Changes to a nanobody against a Xanthocytophaga thioredoxin family protein

The target was a thioredoxin family protein from Xanthocytophaga, possibly a single domain of it: MKKISELDFSNEVIQTDGLQIVHFYNPYSSHSNDTDMILEELYKTHNDVNFFKINLLHCGMLCDRYGISLPCVLVFENGVLQDLLQDVITKDTLVTKLTSLLSSN

The starting nanobody, numbered sequentially like the target: QVQLQESGGGLVQAGGSLKLSCTASGLIFSDYTMGWFRQIARKKREFVASITGIGGITNYLDSVKGRFIISRDDAKNTLYLQMNSLKPEDTAVYYCAATRLQFILRNESLFEYWGQGTQVTVSS

Co-folded model of the target and the binder:
């Protein structure tokens, strides 16, 4: 799963067609680590989806600009934010979201 | 306390026009993406249009594109929806909504604040 900085977000996520999943993670959070493990598993089985991670502690300007303040997973399709997932994120929740978005195309 | 108040709804004949307004208080208006949603009787609330606070980027439901125009006046803390070429299927309660997320988005669960709604009725 590709680590990107706040400087790369617009080009890699917003201006890129297709489906992008972005994990804003806190490296000191067990919930973020659990979510990262799930996303790495999904990354290996979904080559038509782009997976990115951004360190929440190092994205102050991006987070302020876009209204992001807590660890979360954002789901983008063709520059449109489809969903924001936070708190306890399960594999079933992520699989359901991906299946729904991929089948609607 | 954040408050959103819609106005400008009413009864109009098919092919007619209405302009909805939504005034906001208790927030810094330019920090918010604003949206219009509508609830048709016995159906789920559906997205109509949104406009970002940064850059003023608009997005529309396909069936209203070209007929409806979303705009905002940040100096007046007011969101607008100009509705032209109205059809009976546009009959709904229209809701104003706001979110801190500065993205193009359609999902109602991402909107934090909601108005009470204004009825629009389009007669055939």
């Amino acid at each position: 799963m590709k680590k990107i900085s706040e400087l790369d977000f617009s080009n890699e996520v917003i201006q890129t067609d297709g489906l992008q999943i972005v994990h804003f993670y806190n490296p000191y959070s067990s919930h973020s680590n659990d979510t990262d493990m799930i996303l790495e598993e999904l990354y290996k089985t979904h080559n038509d989806v782009n997976f990115f991670k951004i360190n929440l502690l190092h994205c102050g300007m991006l987070c302020d600009r876009y209204g992001i303040s807590l660890p979360c997973v954002l789901v983008f399709e063709n520059g449109v934010l489809q969903d924001l997932l936070q708190d306890v994120i399960t594999k079933d929740t992520l699989v359901t979201k991906l299946t729904s978005l991929l089948s609607s195309n | 306390q954040v408050q959103l108040q819609e106005s400008g709804g009413g009864l109009v004949q098919a092919g007619g026009s209405l302009k909805l307004s939504c005034t906001a208080s208790g927030l810094i208006f330019s920090d918010y993406t604003m949206g219009w949603f509508r609830q048709i009787a016995r159906k789920k609330r559906e997205f109509v249009a949104s406009i970002t606070g940064i850059g003023g980027i608009t997005n529309y439901l396909d069936s209203v594109k070209g007929r409806f125009i979303i705009s905002r006046d940040d100096a007046k803390n007011t969101l607008y929806l100009q509705m032209n070429s109205l059809k009976p299927e546009d009959t709904a309660v229209y809701y104003c909504a706001a979110t801190r997320l500065q993205f193009i988005l359609r999902n109602e669960s991402l909107f934090e604040y909601w108005g009470q709604g204004t009825q629009v009725t389009v007669s055939s």

All structures and binding effects here were predicted from computer-generated interfaces, and none was measured.

The first round made G55D+I57R in the binder's CDR2, and this variant was predicted to bind more tightly than the starting design. Neither G55 nor I57 had a steady contact with the target. D55 still had none, while the longer R57 just grazed the target's I14. So light a touch explained little, and the gain could not be assigned to either change. Both were carried into the working design.

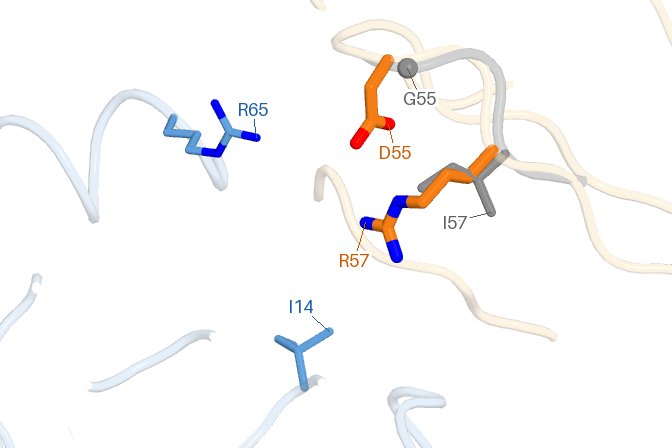
G55D+I57R near the target's I14 and R65, with old side chains in gray, new ones in orange and target residues in blue. Dashes in these pictures mark polar contacts in a single prediction; some don't hold up in repeat predictions, and the text doesn't count them.

The L101K+L105I variant, in CDR3, was dropped, with far worse predicted binding than the working design. Binder L101 had rested against the target's L84, and binder L105 against its L81, but the variant could not be placed reliably on the target. Lysine put a charge where two leucines had met, which looked more disruptive than exchanging leucine for its isomer, though this round could not separate the two.

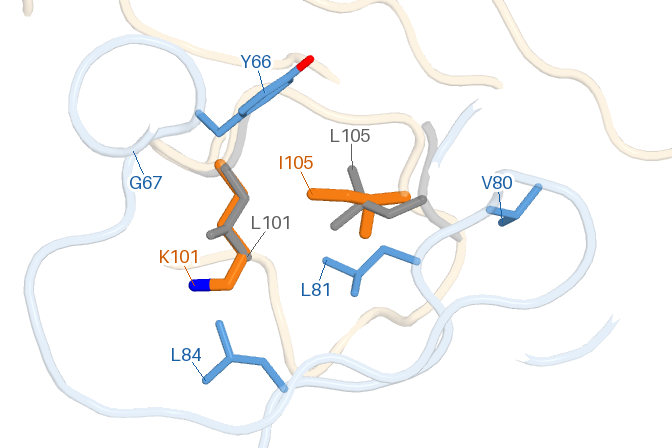
L101K+L105I laid onto the earlier design's pose, with target residues Y66, G67, V80, L81 and L84.

Q102F against the working design came out far weaker in the prediction. Binder Q102 had lain against R65 and Y66 in a target helix, and its backbone had hydrogen-bonded to that of Y66. With phenylalanine there, no dependable binding arrangement emerged. The backbone bond needed no particular side chain, so my inference was that a rigid ring fitted this spot poorly compared with a flexible, polar glutamine.

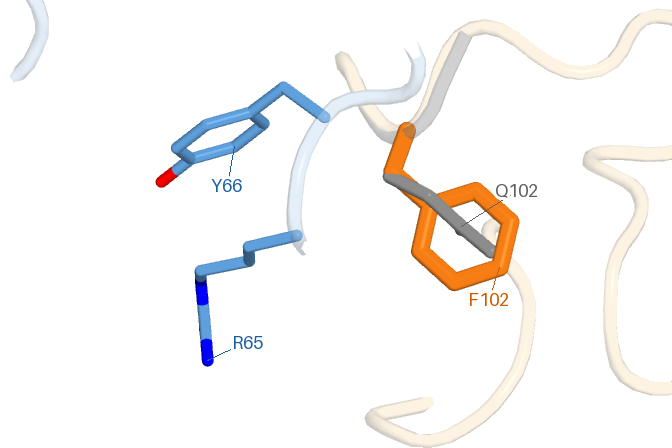
Q102F beside the target's R65 and Y66.

Carrying I104L+S109R, the modelled complex appeared more stable than the working design's. Binder L104 did what isoleucine had done, sitting against the target's V80 and making a backbone hydrogen bond with L81 on the same strand. Binder S109 had made no lasting contact, whereas R109 formed a salt bridge with the target's D83. A positive charge near that acid, a better-fitting leucine, or both could have helped. The pair was kept.

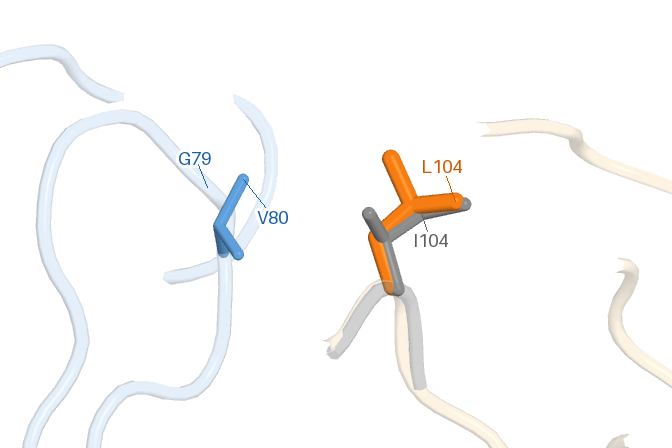
I104L with the target's G79 and V80.

After R109I+L110N, the model's estimate of binding moved sharply downward from the working design. Binder R109 had paired with the target's D83, and L110 had lain across L81 and D83. The variant had no trustworthy pose. It had given up a positive charge next to an acid and a hydrophobic side chain next to a leucine, and either loss could have mattered.

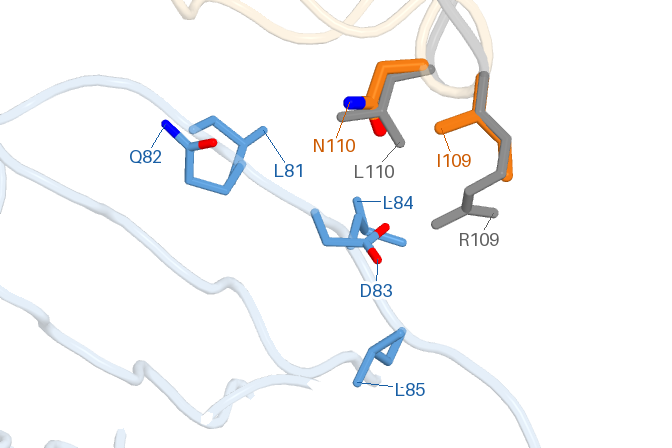
R109I+L110N laid onto the earlier design's pose, along target residues L81 to L85.

With F103V+N107H applied, binding was predicted to be greatly reduced. Binder F103 had nestled among the target's F9, I14, Y66, I68, L74, F76 and L81, a hydrophobic pocket between helices and strands. Binder N107 had hydrogen-bonded to the backbone of the target's Q82. The model found no convincing placement for the variant. Valine was probably too small to fill the pocket, but histidine may also have spoiled the hydrogen bond.

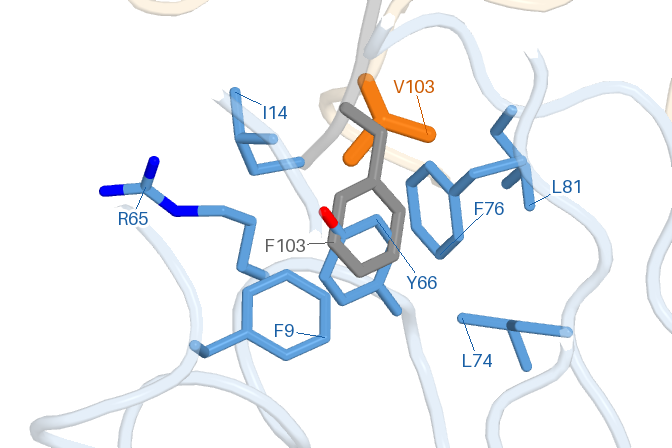
F103V among the target's F9, I14, R65, Y66, L74, F76 and L81.

The G53S+R57I variant, in CDR2, was expected to bind far less tightly than the working design. Binder position 53 made no steady contact as either glycine or serine, and returning 57 to isoleucine removed the light touch on the target's I14. Binder I54 also lost its contact with the target's Y66. Glycine allows backbone shapes that serine does not favor, so the loop may have shifted, although the loss of arginine could have contributed too.

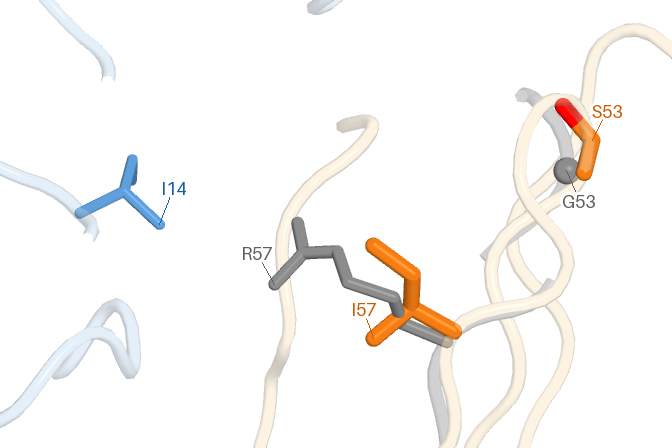
G53S+R57I with the target's I14.

N59K+L101W was set aside, as its computed binding was far worse. Binder N59 had only brushed the target's V80, and K59 pressed against it more fully, while W101 still met the target's L84. The losses lay elsewhere: binder I54 left the target's Y66, and binder Q102 lost both its contact with R65 and its backbone bond to Y66. The bulky tryptophan may have pushed its neighbor off the target helix, though the lysine could not be cleared.

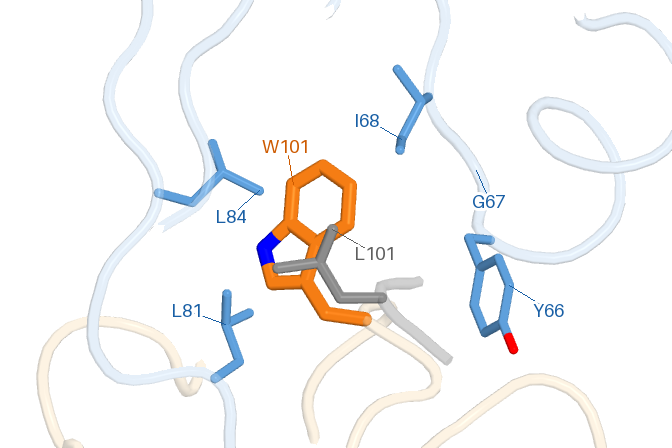
L101W with the target's Y66, G67, I68, L81 and L84.

Set against the working design, F103Y+L104K was predicted to be much weaker. The binder's F103 had filled the hydrophobic pocket and its L104 had covered the target's V80, but the new contacts could not be read because the pose was uncertain. Tyrosine would have brought a hydroxyl into greasy surroundings, and lysine a charge up against a valine. Both were plausible liabilities.

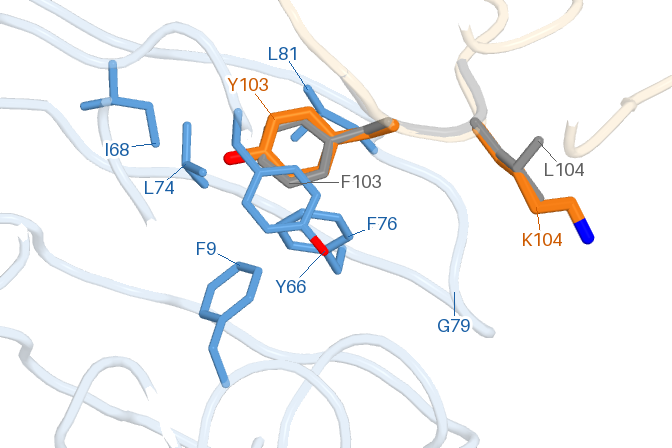
F103Y+L104K with the target's F9, Y66, I68, L74, F76, G79 and L81.

With N59W+L104F on board, the complex looked much less stable in the model than the working design's. Binder W59 made fuller contact with the target's V80 than asparagine had, and F104 kept both the V80 contact and the backbone bond to L81. The contacts therefore did not explain the drop. Two aromatic rings may have crowded one small valine.

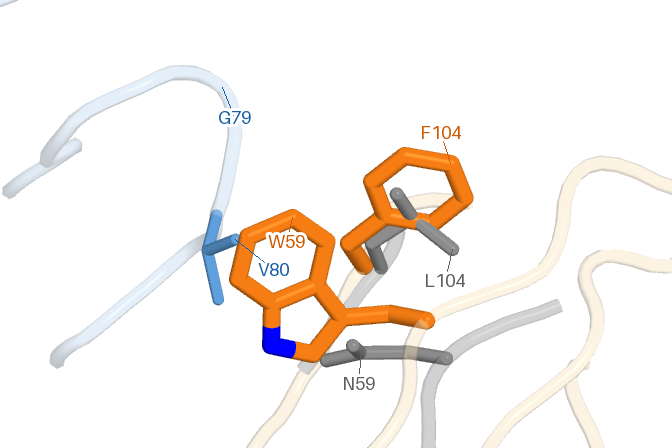
N59W+L104F beside the target's G79 and V80.

Following L101I+L104D, predicted binding fell far below that of the working design. The binder's leucines had covered the target's L84 and V80, respectively, and without them the model settled on no reliable pose. Aspartate was a poor chemical match for valine, and it tends to disfavor the extended backbone used in pairing with a strand such as the one holding L81. Isoleucine at 101 looked milder, but its share of the loss was unknown.

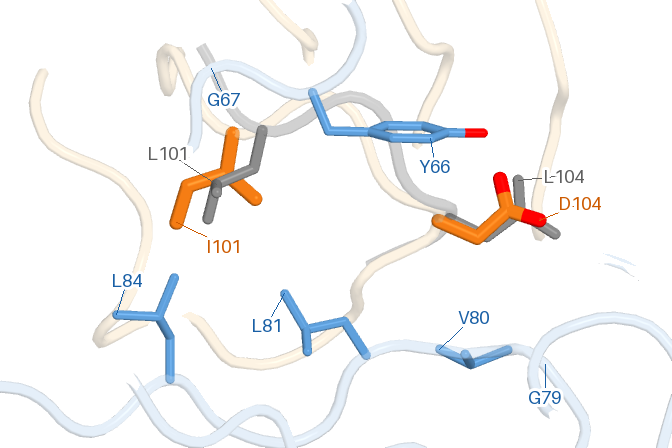
L101I+L104D with the target's Y66, G67, G79, V80, L81 and L84.

With L105I applied alone, binding was predicted to be enhanced. In the working design, binder L105 only skimmed the target's V80 and L81. I105 sat firmly against L81, and the neighboring binder R106 gained a contact with V80. Isoleucine branches close to the backbone and favors extended conformations, which may have settled this part of CDR3 along the target strand. The change was kept. It also pointed to L101K as the likelier culprit in the second round, although the background had changed since then.

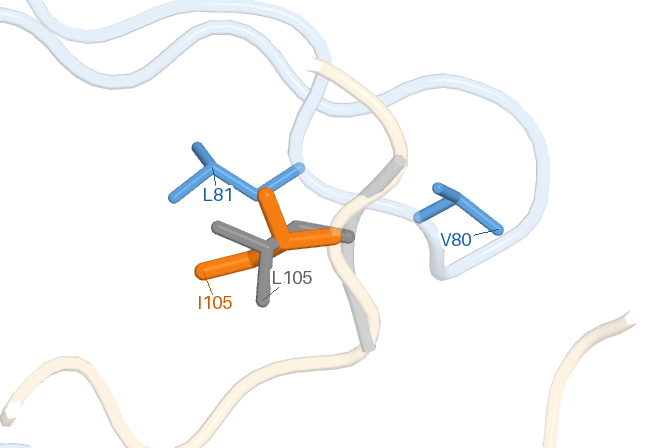
L105I beside the target's V80 and L81.

The D31T variant, in CDR1, was predicted to bind about as tightly as the working design. Neither aspartate nor threonine made a steady contact with the target, which fitted a position where losing a charge mattered little. The working design kept D31.

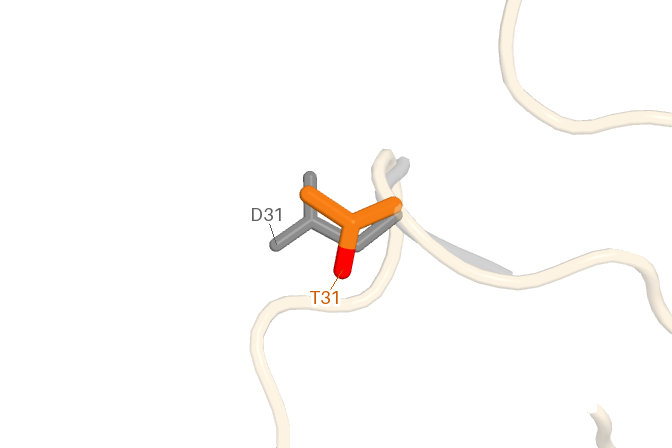
D31T, with no target residue close enough to be drawn.

The R57Y variant was passed over, with worse predicted binding. By then binder R57 lightly touched the target's I14 and G79, and tyrosine held on to neither. Because this change came alone, it showed that the model preferred arginine to tyrosine here despite the faint contacts. Arginine's reach or its charge could have been the reason.

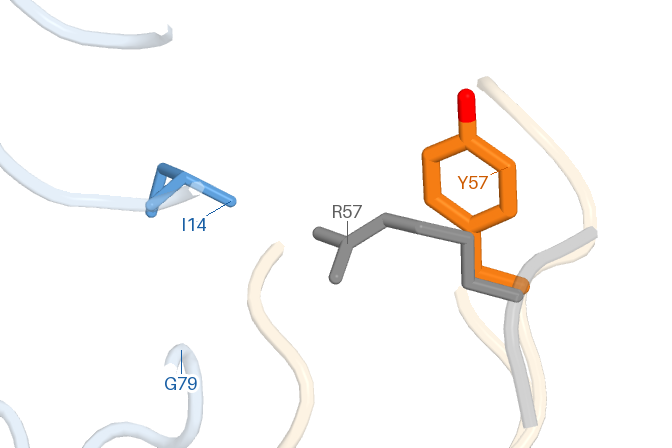
R57Y with the target's I14 and G79.

Compared with the working design, L104W+N107D was computed to be far weaker. Binder L104 had held the target's V80 and L81, and N107 had bonded to the backbone of Q82, but the variant gave no credible pose. Tryptophan may have been too large for the spot beside V80. Aspartate also lacks asparagine's amide NH2, so it could not have donated a side-chain hydrogen bond to a backbone carbonyl.

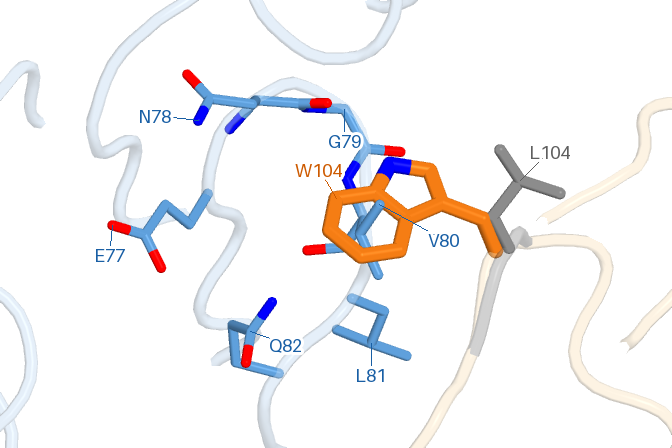
L104W laid onto the earlier design's pose, along target residues E77 to Q82.

Carrying R57I+I105L, the predicted complex appeared far less stable than the working design's. Both changes restored starting residues. Binder I57 lost arginine's light contacts with the target's I14 and G79, while L105 still lay against L81. Those small differences hardly accounted for the size of the drop, but its direction agreed with the single changes tried at both positions.

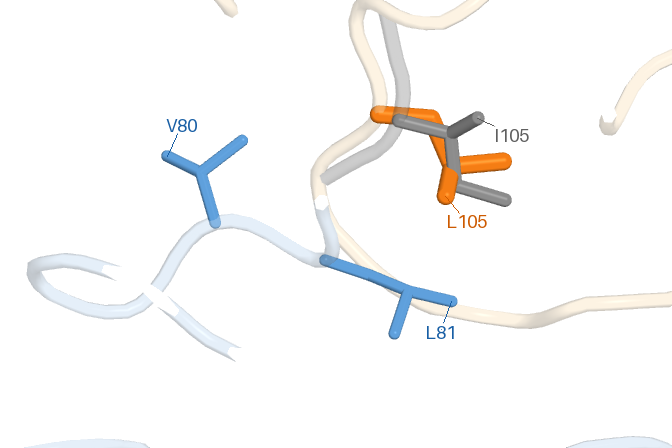
I105L beside the target's V80 and L81.

After R109K, modelled binding moved neither clearly up nor down from the working design. Binder R109 had made a salt bridge with the target's D83 and a hydrogen bond to the backbone of L84, whereas K109 made no persistent contact. Those specific bonds were evidently dispensable in the prediction. A nearby positive charge may have been enough, or I104L may have supplied much of the fourth round's gain. R109 stayed.

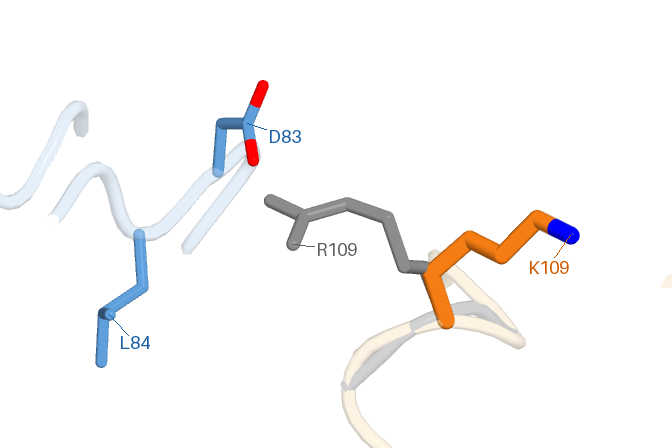
R109K with the target's D83 and L84.

The best design overall carried G55D+I57R+I104L+L105I+S109R. It was predicted to bind far better than the start, with a confidently modelled interface.

Its sequence was: QVQLQESGGGLVQAGGSLKLSCTASGLIFSDYTMGWFRQIARKKREFVASITGIDGRTNYLDSVKGRFIISRDDAKNTLYLQMNSLKPEDTAVYYCAATRLQFLIRNERLFEYWGQGTQVTVSS

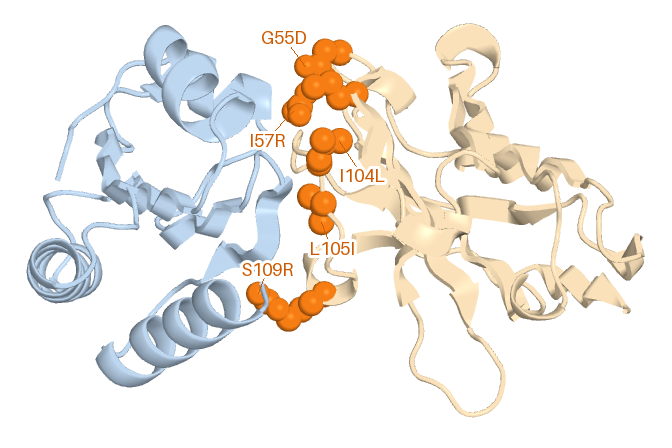
The whole final complex, with the target in pale blue, the binder in pale orange and side chains that differ from the start as orange spheres.

Taken together, the predictions favored a binder whose CDR3 placed F103 in the target's hydrophobic pocket and ran along the strand from V80 to L84. Around that anchor they favored medium-sized aliphatic side chains: binder L101 on the target's L84, L104 on V80, I105 on L81, and L110 across L81 and D83. Backbone hydrogen bonds from binder Q102 to the target's Y66 and from L104 to L81 held the loop, along with the bond from N107 to the backbone of Q82. At the edges, binder I54 rested on the target's R65 and Y66, and R106 on V80. Arginine was favored at binder position 57, and either arginine or lysine served at 109.

The predictions argued against phenylalanine at binder position 102, tyrosine at 57 and a return to leucine at 105. They also disfavored charges or large rings at 101 and 104, a smaller or more polar residue at 103, bigger side chains at 53 and 59, and replacing N107 or L110. Those latter warnings all came from paired changes, so they were less certain for any one position.